Side-chain replacements in a minibinder against ribosomal protein uS17

The target is bacterial small ribosomal subunit protein uS17.

Target sequence: MAETTNTPETSHRKELIGLVVSTKMQKTIVVQVERQKSHAMYGRVISRRKRFYAHDEEQTAHIGDYVRIEETRPLSKLKRWKLAEVLRRSALAPEVQEAAS

Starting binder, an 84-residue minibinder: SPEEDEEFLEAALDLIMFLHRNYPEEEAAREFISAVRRAKGVRDLRRVVRDFLRKYSDVKLSEEEIRELLRLQIRYYRARKRRQ

All structures and outcomes described here come from computational prediction, and no binding was measured.

Round 1 makes the binder replacements D14→Y, I16→F and H20→E, which are predicted to strongly destabilize the complex. In the starting design, the initial baseline, these first-helix residues have distinct roles: D14 forms a salt bridge with target R49, I16 rests against target L19 and S90–L92, and H20 lies on target Y66 and R88. The variant cannot be placed reliably, so lost charge pairing and crowding are only possible causes.

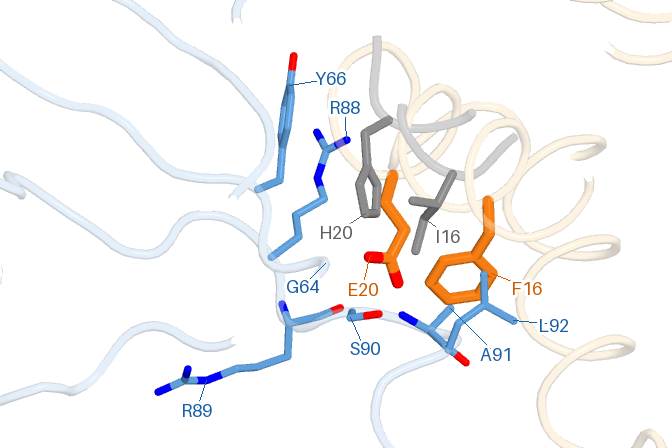
H20→E and I16→F laid onto the earlier pose near target Y66 and R88–L92, with old side chains gray, new ones orange and target residues blue. Here and below, any dashes link polar atoms that lie close in one sampled model; some don't hold up in repeat predictions, and the text doesn't count them.

Round 2 combines D5→R and R80→A, and the predicted effect is negative. In the baseline, D5 touches target A99, and R80 in the fourth helix pairs with target E95. Alanine cannot keep that salt bridge, which may matter, although the variant's position is too uncertain to tell.

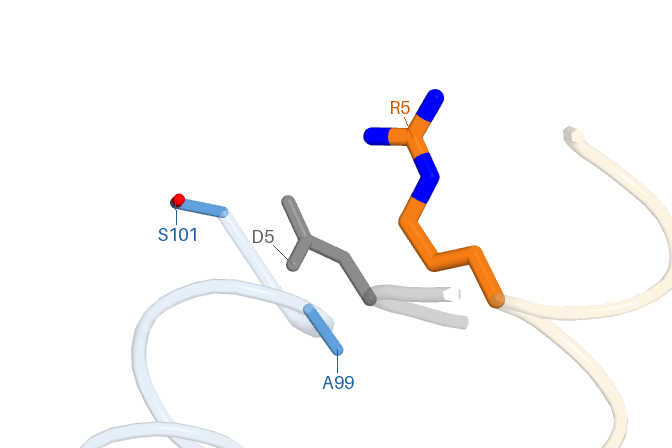
D5→R beside target A99 and S101.

In round 3, I16→V with P24→F is predicted to diminish binding. Of the target residues around I16, the shorter valine reaches only L92, suggesting an underfilled site. Loop residue F24 keeps the backbone hydrogen bond to target R88, but binder Y23 loses its own, while binder E26 gains contact with target R89.

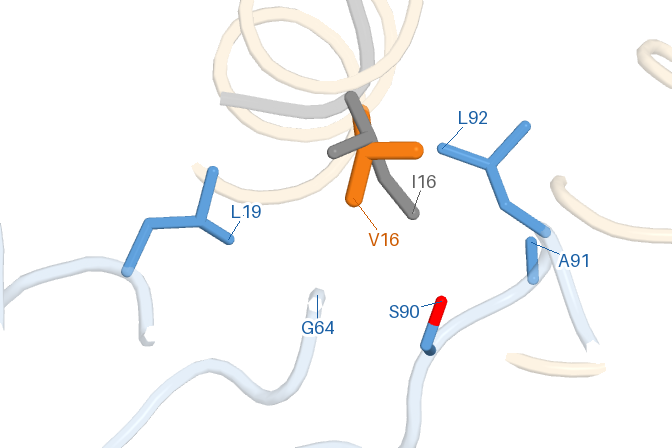
I16→V among target L19, G64 and S90–L92.

Round 4 pairs F8→W with E26→R and is predicted to impair binding severely. F8 lies against E95 and A99 on a target helix, and loop residue E26 only grazes target R88. A larger ring and a positive charge near arginine could each be unfavorable, but there is no dependable arrangement in which to check.

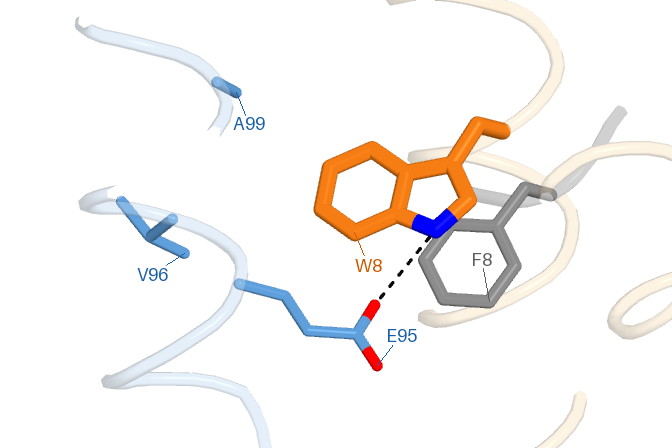
F8→W beside target E95, V96 and A99.

For D5→T and F8→E in round 5, the predicted effect is strongly negative. Both positions face target A99 in the baseline, and the variant has no well-defined placement. Glutamate at position 8 would exchange a nonpolar surface for a negative charge near target E95, a plausible source of repulsion.

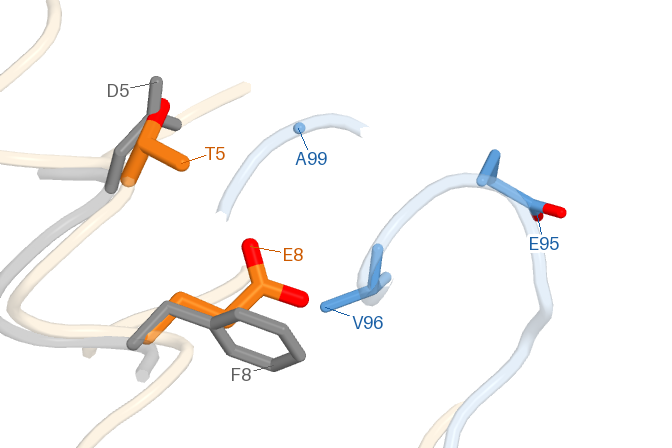
F8→E and D5→T beside target E95, V96 and A99.

Round 6 tests I16→L alone, which is predicted to stabilize the complex. Leucine retains target L19, A91 and L92 and exchanges S90 for G64. Since the two side chains are the same size, the gain probably reflects shape, with leucine branching farther from the backbone. This design becomes the baseline.

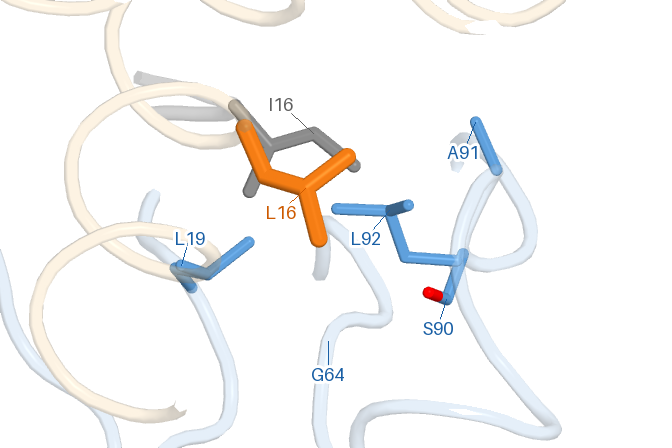
I16→L among target L19, G64 and S90–L92.

In round 7, E26→M is predicted to diminish binding sharply. E26 rests against target R88 in the current baseline, and with methionine the binder no longer settles into a reliable position. The acidic side chain may complement target R88 and R89, though the baseline shows no salt bridge from it.

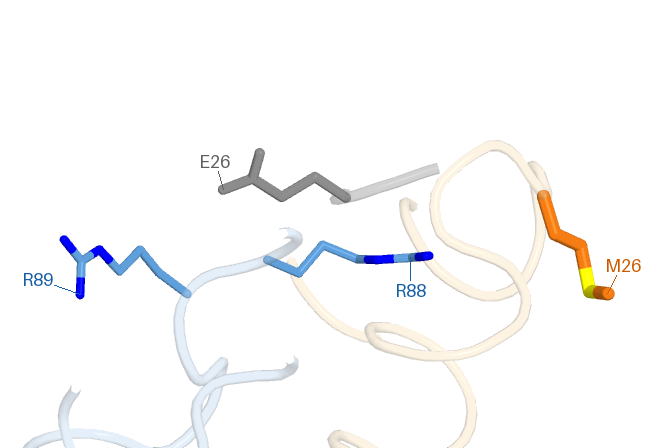
E26→M laid onto the earlier pose near target R88 and R89.

Round 8 introduces L16→T and Y76→W, with a large negative predicted effect. Threonine keeps only target L19 from the leucine site and, like valine, seems too short. In the fourth helix, Y76 touches target L92 and hydrogen-bonds to target E95, whereas tryptophan makes no stable contact. Binder I33 newly reaches target A91, evidently without compensating.

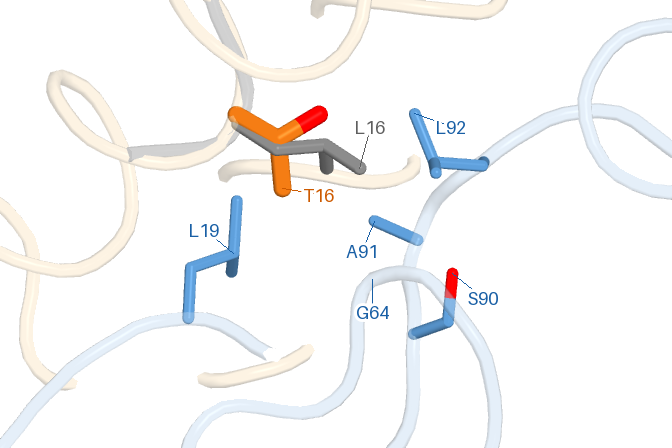
L16→T among target L19, G64 and S90–L92.

Round 9 combines L16→Q, H20→F and R21→M, which are predicted to boost binding. Where leucine offered only nonpolar contact, the glutamine amide hydrogen-bonds to target S90 and to the backbone of target G64, A91 and L92. F20 keeps the histidine's contacts with target Y66 and R88, adds target L19, and bonds through its backbone to R88. M21 gives up a salt bridge with target E34 and contact with Y66, lying against E34 and Q36 instead.

Nearby, binder M17 gains contact with target Y66, and a backbone bond to target R88 passes from binder P24 to E25. Satisfying the target's backbone polar groups may drive the gain, but the replacements are not tested separately. All three enter the baseline.

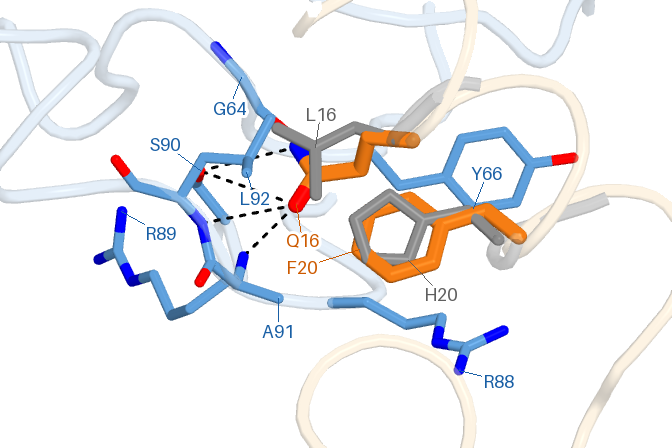
L16→Q and H20→F near target G64, Y66 and R88–L92.

In round 10, L9→K, M21→I and E25→Q are predicted to destabilize the complex substantially. L9 contacts target V96 and A100, but lysine keeps only A100, and I21 scarcely reaches target E34 and Y66. Q25 preserves the backbone bond to target R88. Binder M17 and R83 also lose contact with target E34 and A99, respectively, so looser packing is a likely cause.

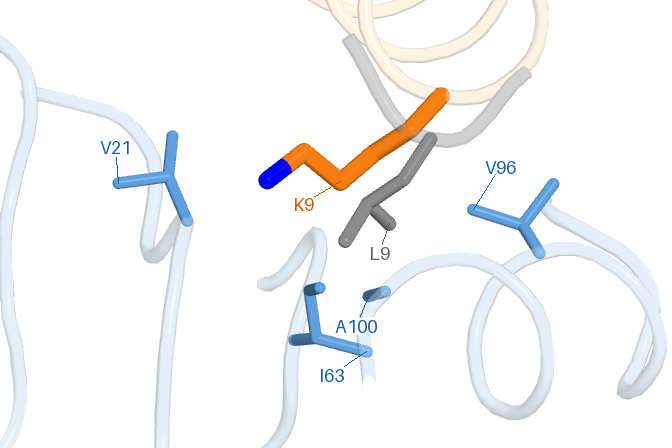
L9→K near target V21, I63, V96 and A100.

Round 11 applies D5→F and P24→M, and binding is predicted to be greatly impaired. In the baseline, D5 meets target A99 and P24 merely brushes target R88. The variant has no trustworthy placement, and these modest contacts do not explain the loss.

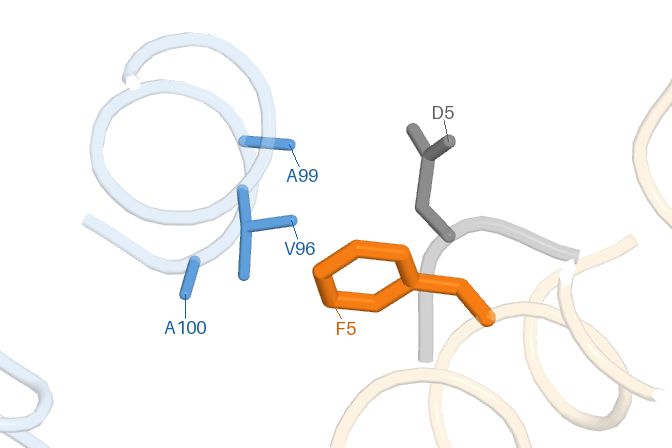
D5→F near target V96, A99 and A100.

The predicted effect of D5→L, L13→V and E25→K in round 12 is strongly negative. L5 still touches target A99, but V13 keeps only L19 of the target L19 and V21 pair that leucine covers. K25 loses the backbone bond to target R88, binder M21 leaves target E34, and binder R75 comes close to target R49. Reduced packing and repulsion between positive charges may both contribute.

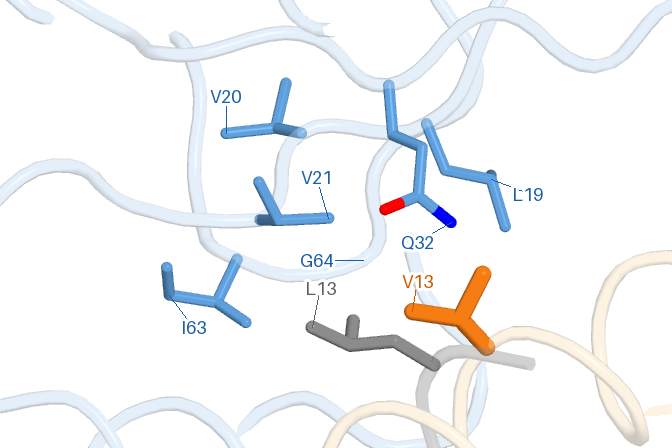
L13→V near target L19, V21 and I63.

Round 13 makes F8→L and L53→V, which are predicted to improve binding. Position 8 keeps target E95 and shifts from A99 to V96, while position 53, in the third helix, has no stable target contact before or after. Binder A12 gains target V96, L13 gains target L92, and I33 moves from target L92 to A91. Binder Y76 loses its hydrogen bond to target E95, and R83 its packing on target A99. The smaller leucine may let the first helix sit closer, although V53 could act indirectly. Both are carried forward.

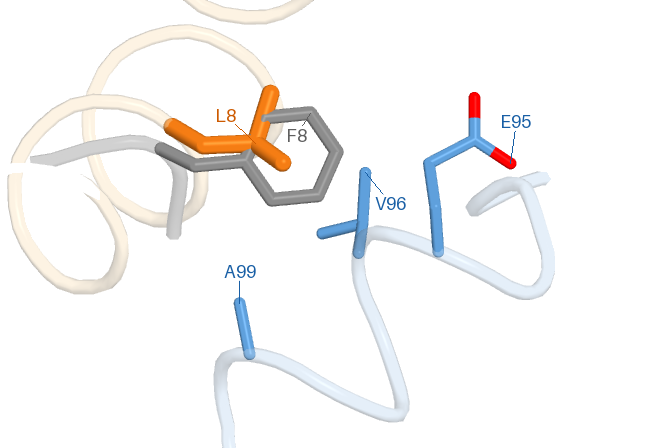
F8→L beside target E95, V96 and A99.

In round 14, A12→M with R83→K is predicted to destabilize the complex markedly. Methionine adds target L92 to alanine's contact with V96, but binder L13 and Q16 both lose their packing on L92, as though displaced. K83 lacks the faint contact of R83 with target E95 and A99, and binder Y76 regains its bond to E95.

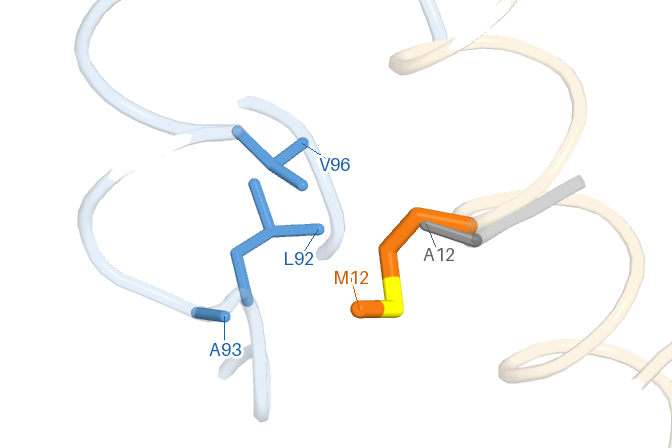
A12→M beside target L92, A93 and V96.

Round 15 tests R83→K alone, and the predicted effect is neutral, leaving the baseline in place. The marginal contact with target E95 and A99 again disappears and seems dispensable. This points to A12→M as the main liability in round 14.

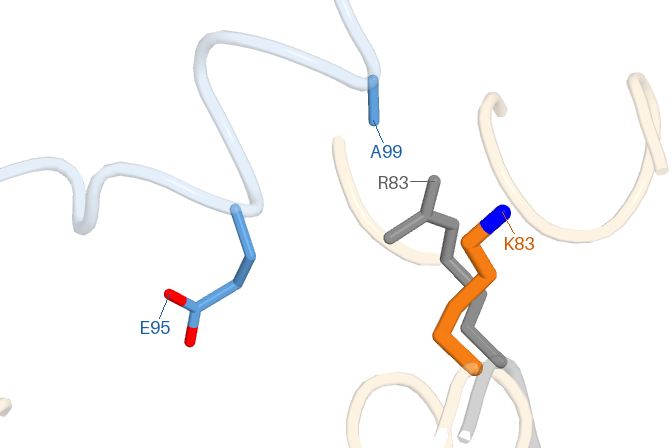
R83→K near target E95 and A99.

Round 16 brings together F20→P, Y23→W and R83→A, which are predicted to diminish binding greatly. In the baseline, F20 covers target L19, Y66 and R88, both F20 and Y23 form backbone bonds to R88, and R83 is peripheral. Proline would remove the aromatic ring and could distort the first helix, but the variant is too poorly positioned to confirm this.

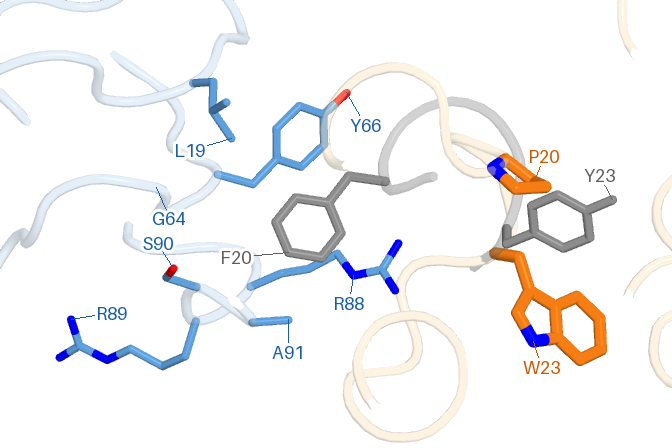
F20→P and Y23→W laid onto the earlier pose near target L19, Y66 and R88–A91.

In round 17, D14→E, M17→Y and I33→M have a large negative predicted effect. E14 preserves the salt bridge with target R49, and M33 still meets target A91 from the second helix. Y17 keeps target L19 but trades Y66 for E34. Binder L8, L9 and M21 lose target E95, I63 and E34, respectively, suggesting a disturbance along the first helix.

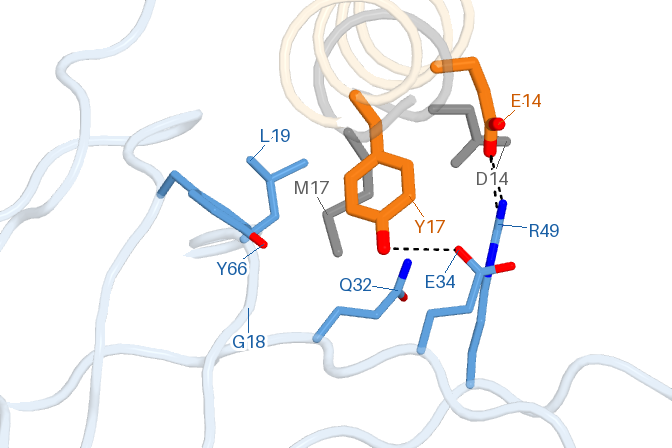
M17→Y and D14→E near target L19, E34, R49 and Y66.

Round 18 combines D5→N, M17→F and Q73→G and is predicted to impair binding heavily. N5 retains target A99, and position 73 has no stable target contact either way, though glycine may weaken its helix. F17 also exchanges target Y66 for E34. Binder Y76 gains target V96, but Q16 loses its hydrogen bond to target S90.

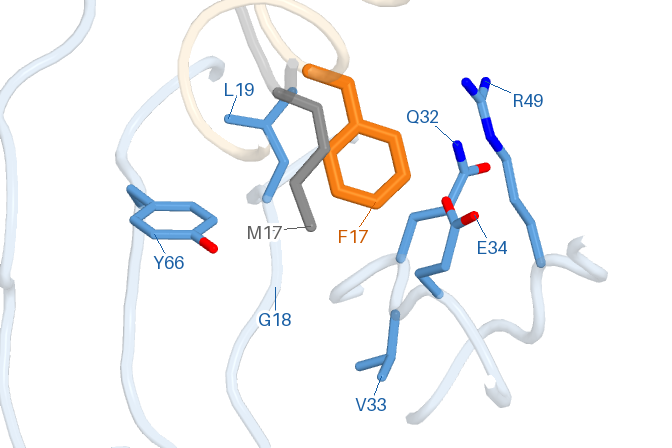
M17→F near target L19, E34, R49 and Y66.

In round 19, D5→E and M17→V are predicted to destabilize the complex strongly. E5 keeps target A99, while V17 again trades target Y66 for E34. Binder F20 gains target A91, but L8 loses target E95 and Q16 loses its bond to target S90. Larger and smaller residues at position 17 all miss Y66, suggesting that methionine's flexible, unbranched chain fits best, although none is tested alone.

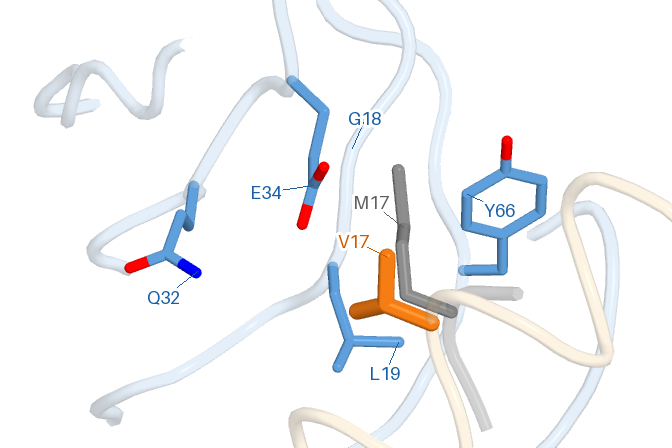
M17→V near target L19, E34 and Y66.

The best design comes from round 13 and differs from the start by F8→L, I16→Q, H20→F, R21→M and L53→V. Its interface is modelled with confidence, and its predicted binding is greatly improved.

Final sequence: SPEEDEELLEAALDLQMFLFMNYPEEEAAREFISAVRRAKGVRDLRRVVRDFVRKYSDVKLSEEEIRELLRLQIRYYRARKRRQ

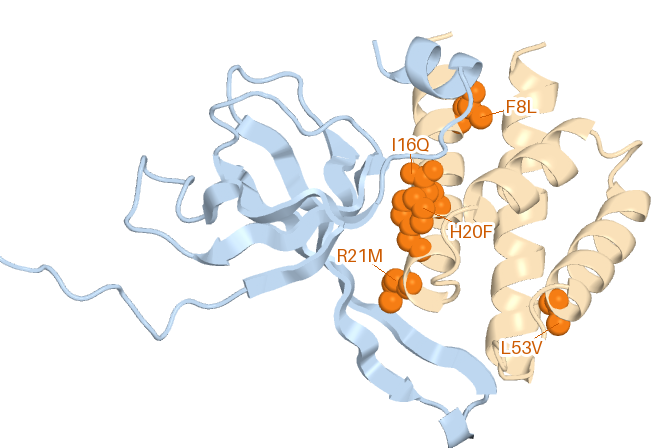
The final complex, with the target pale blue, the binder pale orange and side chains that differ from the start as orange spheres.

The predictions favor a binder whose first helix carries most of the interface. They favor leucines at binder positions 8, 9 and 13 and a small alanine at 12, together covering target L19, V21, I63, L92, V96 and A100. Position 16 appears to need reach, with glutamine in the best design bonding to target S90 and the backbone of G64, A91 and L92. A flexible M17 and an aromatic F20 cover target L19 and Y66, with M21 against target E34. At the edges, the best design keeps salt bridges from binder D14 to target R49 and from binder R37 and R80 to target E95, along with backbone bonds from binder F20, Y23 and E25 to target R88.

The predictions disfavor methionine in place of binder E26 and, by inference, bulk at position 12. With less certainty, since these come in combinations, they disfavor short branched residues at 13 and 16, rings or valine at 17, charges at 8 and 9, proline at 20, and positive charges at 25 and 26 near the target's arginines.